Designing an antibody against the SWIB/MDM2 domain of SMARCD1

The target was the SWIB/MDM2 domain of human SMARCD1 (SWI/SNF-related matrix-associated actin-dependent regulator of chromatin subfamily D member 1), a subunit of chromatin-remodelling complexes. The site was a mostly helical surface mixing nonpolar, polar and charged side chains.

Target sequence: YQPPQFKLDPRLARLLGIHTQTRPVIIQALWQYIKTHKLQDPHEREFVICDKYLQQIFESQRMKFSEIPQRLHALLMP

Starting antibody Fv: VH: EVTLKESGPALVKPTQTLTLTCTFSGFSLSTPALAVGWIRQPPGKALEWLANINYKDKKYYNPSLKNRLTISKDTSKNQVVLTMTNMDPVDTATYYCARSDDLSIDVWGQGTMVTVSS VL: DIQMTQSPSSLSASVGDRVTITCLASEDIGIFLAWYQQKPGKAPKLLIYATEFLKSGVPSRFSGSGSGTDYTLTISSLQPEDFATYYCQQLYDSSWTFGGGTKVEIK

Structure prediction before any mutation:
Amino acid sequence: YQPPQFKLDPRLARLLGIHTQTRPVIIQALWQYIKTHKLQDPHEREFVICDKYLQQIFESQRMKFSEIPQRLHALLMP
Amino acid sequence: EVTLKESGPALVKPTQTLTLTCTFSGFSLSTPALAVGWIRQPPGKALEWLANINYKDKKYYNPSLKNRLTISKDTSKNQVVLTMTNMDPVDTATYYCARSDDLSIDVWGQGTMVTVSS
Amino acid sequence: DIQMTQSPSSLSASVGDRVTITCLASEDIGIFLAWYQQKPGKAPKLLIYATEFLKSGVPSRFSGSGSGTDYTLTISSLQPEDFATYYCQQLYDSSWTFGGGTKVEIK
């Protein structure tokens, strides 16, 4: 059994270095990007303060990490 | 405000089929990444996942109970239905309906107690 | 299928104690681990999602950590309202597998 794989939006693919993967792997990679670039709000740790690349991709200045699965839907193609 | 509410019989006889309905509000199960499912808890015991159904109508079942469970949804009525066949006194538990956003189960119903006895 | 092993099954502690609860997954689940608190007669309540993210309104004395298969919930200074049962749960593979729970008792 192979879990479903998705093609990433080109902007997100370049950012994460991933072109086709399962949803859990994509979410994990995005979390790692957020941690590596220290984008988590230090006072409201549920929030991500988007850098210029995430702002372009997600069209938001900040977002809750819990919103990412829903927001990814438009950026993933079967 | 997001809510889920369980409904169904409080008492079921052994061998009968249990049908539980979850009616929810404040969201639609057509919303991406969302799933609704069922978890039970026998008195004084651990939580046990039963089944869930997501926004794309994908269904997932606890393997140890798979042959007894059926889950379905009616998105227009904001309902998810669980059917569990061949009930036994060991199935006596509180049954919870809950919503997942792919990272956690973020909203739980209050639960409904189902007792299985003769 | 993924199994979750939670330890200890129960513990006794005093107000102000540091409490640590461990959860082991049978395979790599990445960040897809959540923690719940349940008080008697109540539905479980989400504390932590994605291993380390505090749900809004959860006190900062709660923290989560871990990766791969090993995960930890820590309460840095136990308060009277923290006496409850705690569950870990994985969501990596669309199954909602729970650990066996840890009952945290006074004294």

Residues were numbered sequentially along each chain. All structures and effects described here were computed, and none was confirmed by experiment.

In the starting model, heavy-chain loops lay against target R23, F65, P69 and H73. The light chain covered target P24, I27, Q28, W31, K35, F65 and S66. Each mutant was built on the best design so far and compared with it.

Heavy-chain Y60→F, in CDR-H2, left predicted binding essentially unchanged. The tyrosine had no steady target contact, and the phenylalanine only grazed target Y1, so the hydroxyl appeared to matter little. The starting design was retained.

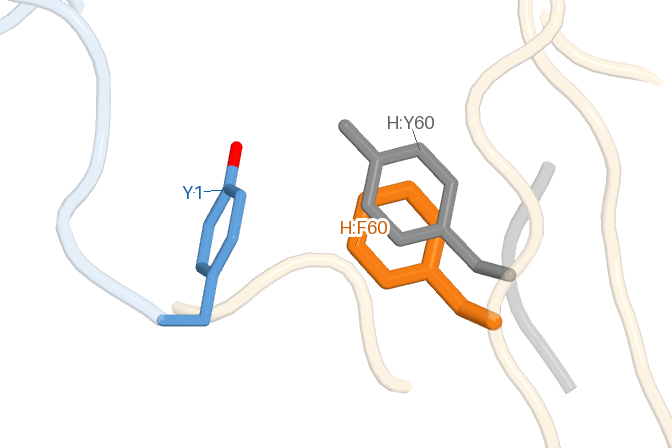
Heavy-chain Y60→F beside target Y1, with the old side chain in gray, the new one in orange and the target in blue. These views use one predicted model apiece and draw its polar contacts as dashes; the text counts only contacts that most of the models share.

Light-chain F32→W, in CDR-L1, was predicted to weaken binding and was dropped. Both rings rested on target P24 and I27, but with tryptophan, light-chain I31 lost its backbone hydrogen bond to target Q28 and light-chain Y92 left target P24. The larger ring may have crowded its neighbours.

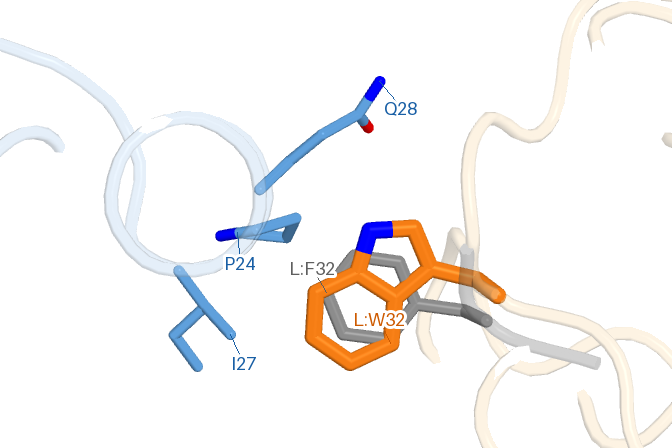
Light-chain F32→W with target P24, I27 and Q28.

With light-chain K55→N, in CDR-L2, predicted binding stayed about the same, and the mutation was set aside. Neither residue engaged the target steadily. The light-chain I31 hydrogen bond disappeared here too, along with some packing, perhaps offset by gains such as a hydrogen bond from heavy-chain Y55 to target H73.

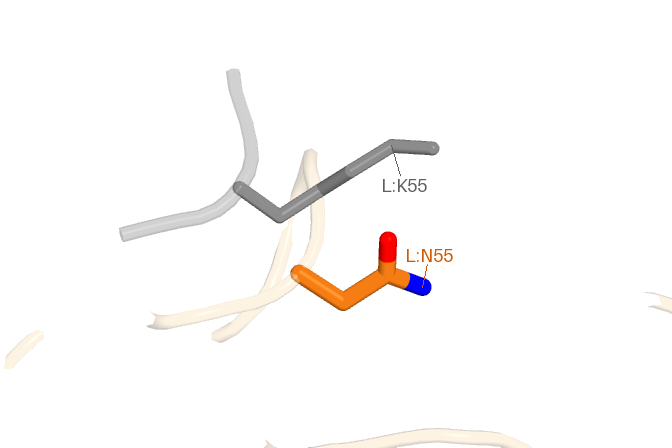
Light-chain K55→N, with no target residue near enough to draw.

Light-chain S94→D, in CDR-L3, was predicted to strengthen binding. Serine had made no lasting contact, whereas aspartate formed a hydrogen bond to target Y1. A carboxylate reaches farther than a serine hydroxyl and accepts hydrogen bonds well, which plausibly explained the gain. This mutant became the best design so far.

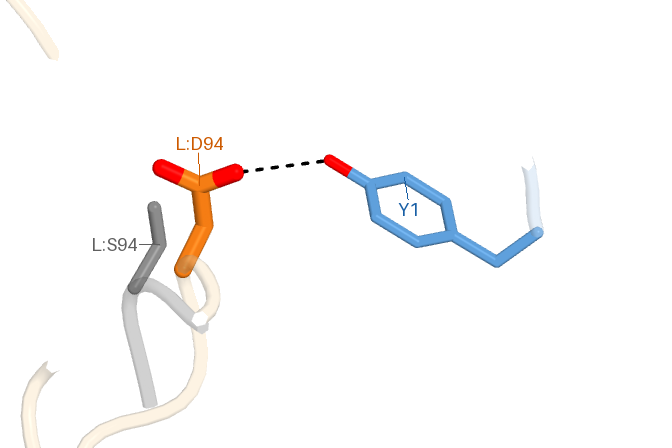
Light-chain S94→D with target Y1.

Heavy-chain Y55→F / heavy-chain Y60→F / light-chain F53→M improved predicted binding, and all three were carried forward. In CDR-H2, F55 settled against target H73, which the tyrosine had only brushed, while position 60 still just grazed target Y1. In CDR-L2, the flexible methionine kept the contact with target W31 and exchanged target F65 for E46. Light-chain Y49 gained a hydrogen bond to target E46, although light-chain D94 lost its bond to target Y1. Because the mutations came together, none could be credited alone.

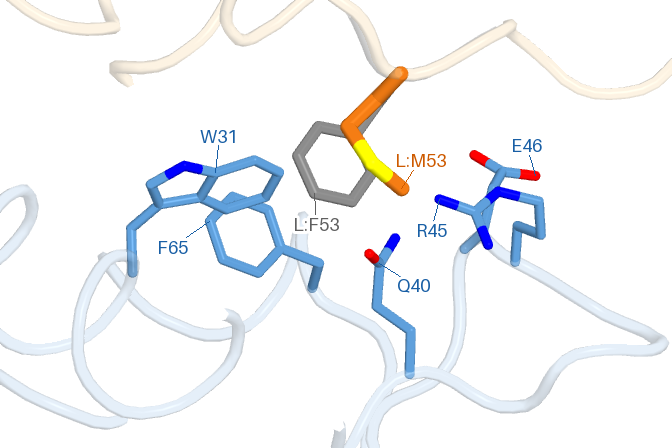
Light-chain F53→M with target W31, Q40, R45, E46 and F65.

After light-chain F32→L, predicted binding was reduced, so phenylalanine stayed. Leucine touched target P24 but no longer I27, and the light-chain I31 hydrogen bond to target Q28 was lost. Together with the tryptophan result, this suggested that a phenyl ring fitted this patch better than a larger or a smaller group.

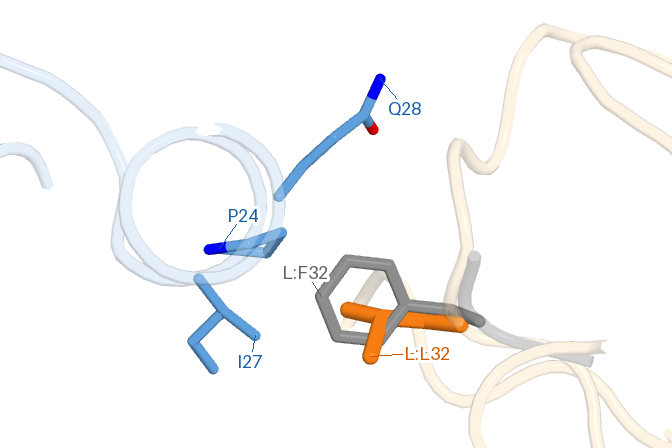
Light-chain F32→L with target P24, I27 and Q28.

Light-chain W96→L, in CDR-L3, was predicted to strengthen binding and joined the best design so far. Neither side chain held a steady target contact, so the effect was probably indirect. Heavy-chain D101 now met target P69, heavy-chain D102 met target I27, and light-chain I31 regained target F65, while contacts with target E46, S66 and Q70 fell away. Removing the bulky ring may have let CDR-H3 settle differently.

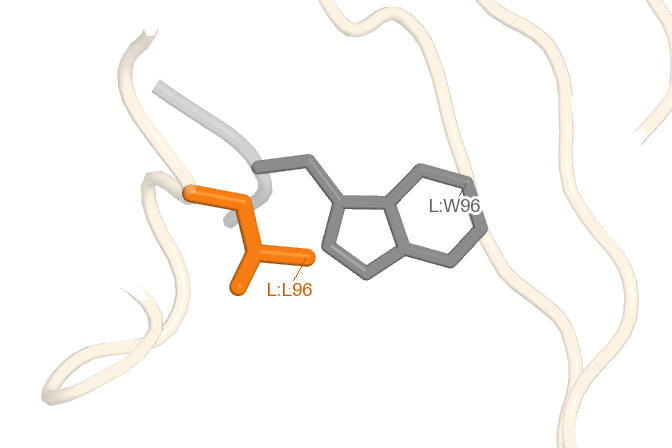
Light-chain W96→L, with no target residue close enough to show.

Light-chain S95→A, in the same loop, made no appreciable difference to predicted binding. Neither residue held on to the target, and no other contacts changed. Serine was retained.

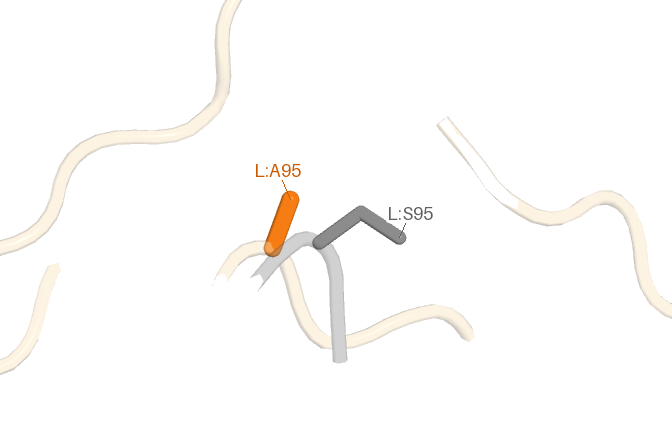
Light-chain S95→A, with no target residue within drawing range.

For light-chain M53→I, predicted binding was about unchanged, and methionine remained. Isoleucine kept target W31 and E46 and added F65. However, heavy-chain L103 and light-chain I31 both left target F65, and light-chain E52 lost its salt bridge to target K35. The branched side chain seemed to redistribute contacts without a net benefit.

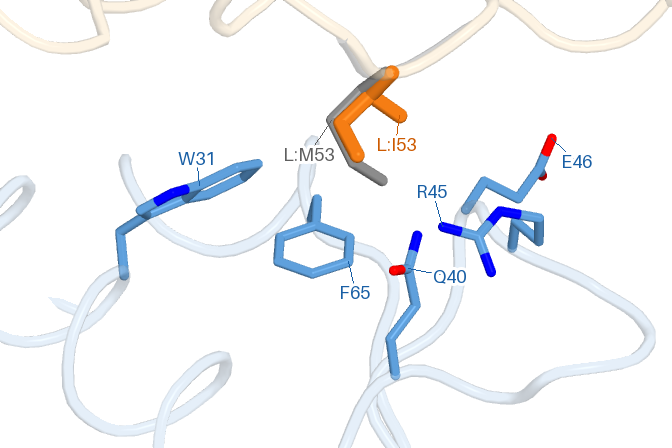
Light-chain M53→I with target W31, Q40, R45, E46 and F65.

Light-chain Y92→V, in CDR-L3, left predicted binding much as it was and was not adopted. Tyrosine had leaned on target P24, which the shorter valine scarcely reached. Either that contact contributed little, or new ones, including heavy-chain T31 and P32 against target Q70, compensated.

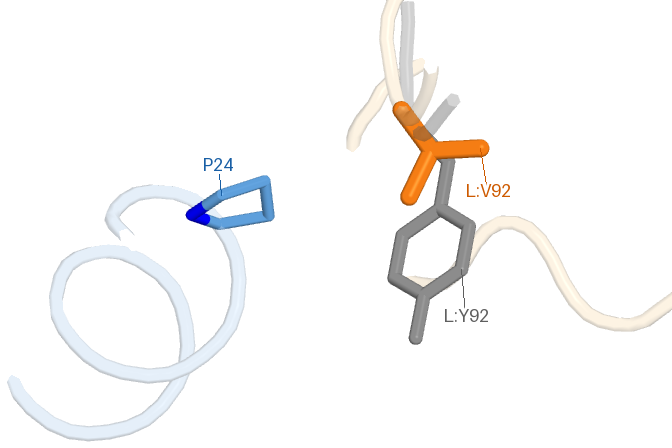
Light-chain Y92→V with target P24.

Light-chain G30→S, in CDR-L1, reduced predicted binding and was discarded. Both residues only skimmed target Q28, but the adjacent light-chain I31 lost its backbone hydrogen bond and its packing with Q28. Glycine permits backbone shapes that other residues disfavour, and the loop may have needed that freedom.

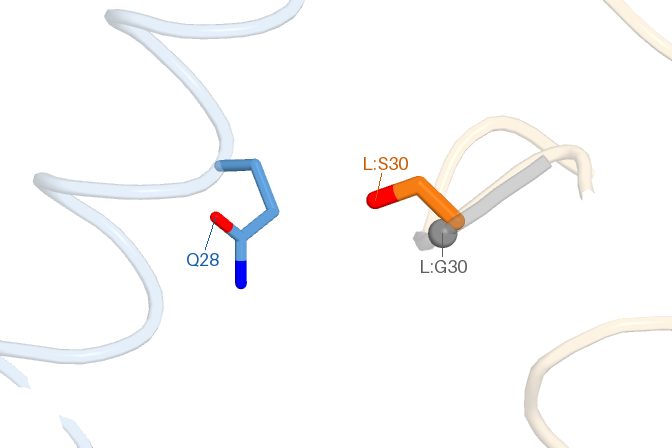
Light-chain G30→S with target Q28.

With light-chain E52→Y, in CDR-L2, predicted binding held roughly level. Glutamate had lain against target W31 and formed a salt bridge with target K35, whereas tyrosine hydrogen-bonded to W31. The salt bridge therefore looked replaceable, though glutamate stayed in the design.

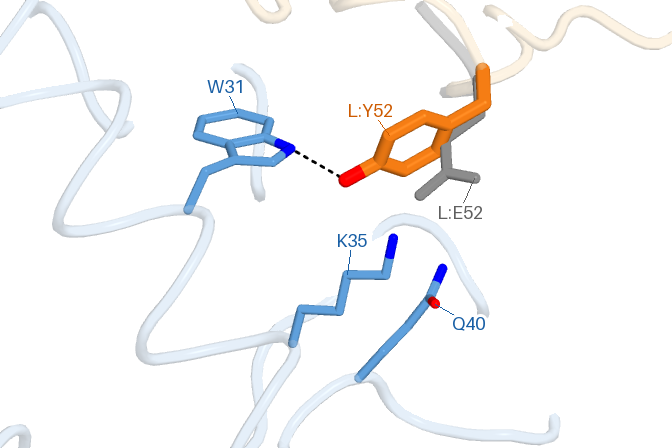
Light-chain E52→Y with target W31, K35 and Q40.

Heavy-chain D102→Q, in CDR-H3, was predicted to weaken binding and was not kept. Aspartate had formed a salt bridge with target R23 while touching target I27 and P69. Glutamine lay against target P24 and I27, but its neutral amide could not pair charges with the arginine. That loss was the likeliest cause, although the extra length may also have mattered.

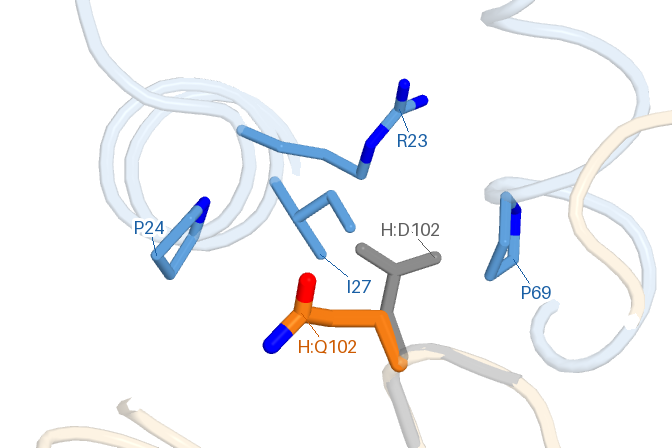
Heavy-chain D102→Q with target R23, P24, I27 and P69.

Heavy-chain D101→T, one position earlier, left predicted binding effectively unchanged, and aspartate was retained. Both side chains sat against target P69, suggesting that this contact did not depend on charge.

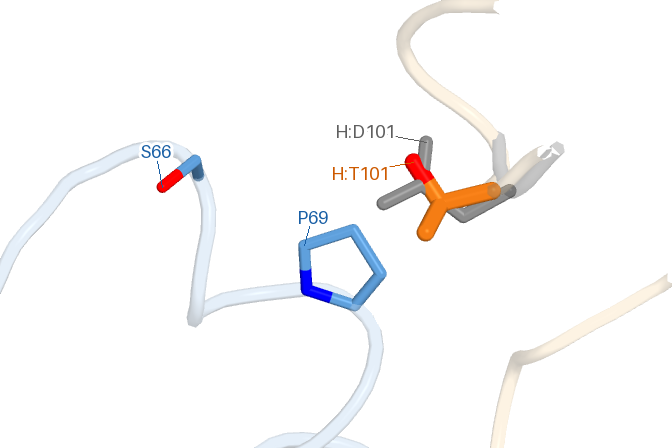
Heavy-chain D101→T with target S66 and P69.

The best design overall carried heavy-chain Y55→F/Y60→F and light-chain F53→M/S94→D/W96→L. Its predicted binding was greatly improved over the start, and its interface was modelled with confidence, including the hydrogen bond from light-chain D94 to target Y1.

Final antibody Fv: VH: EVTLKESGPALVKPTQTLTLTCTFSGFSLSTPALAVGWIRQPPGKALEWLANINFKDKKFYNPSLKNRLTISKDTSKNQVVLTMTNMDPVDTATYYCARSDDLSIDVWGQGTMVTVSS VL: DIQMTQSPSSLSASVGDRVTITCLASEDIGIFLAWYQQKPGKAPKLLIYATEMLKSGVPSRFSGSGSGTDYTLTISSLQPEDFATYYCQQLYDDSLTFGGGTKVEIK

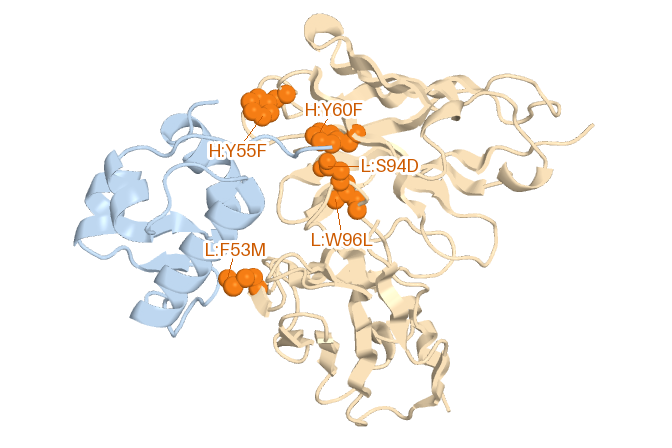
The final complex, with the target in pale blue, the antibody in pale orange and the side chains that differ from the start as orange spheres.

The predictions favoured a nonpolar core supported by well-placed polar contacts. Heavy-chain L103 and light-chain I31 and A50 covered target F65, while heavy-chain A33 and P32 met target P69 and H73 respectively, though none of these positions was varied. The clearest preferences were for an aspartate at heavy-chain 102 facing target R23, a phenylalanine at light-chain 32 over target P24 and I27, and a glycine at light-chain 30 beside target Q28.

The predictions also favoured a hydrogen-bond acceptor at light-chain 94 that could reach target Y1, and leucine over tryptophan at light-chain 96. Heavy-chain F55 against target H73 and light-chain M53 against target W31 were supported only as a group with heavy-chain F60. Light-chain 52, 53, 55, 92 and 95 and heavy-chain 101 tolerated substitution. The changes to avoid were removing the charge opposite target R23, resizing light-chain 32 and adding a side chain at light-chain 30.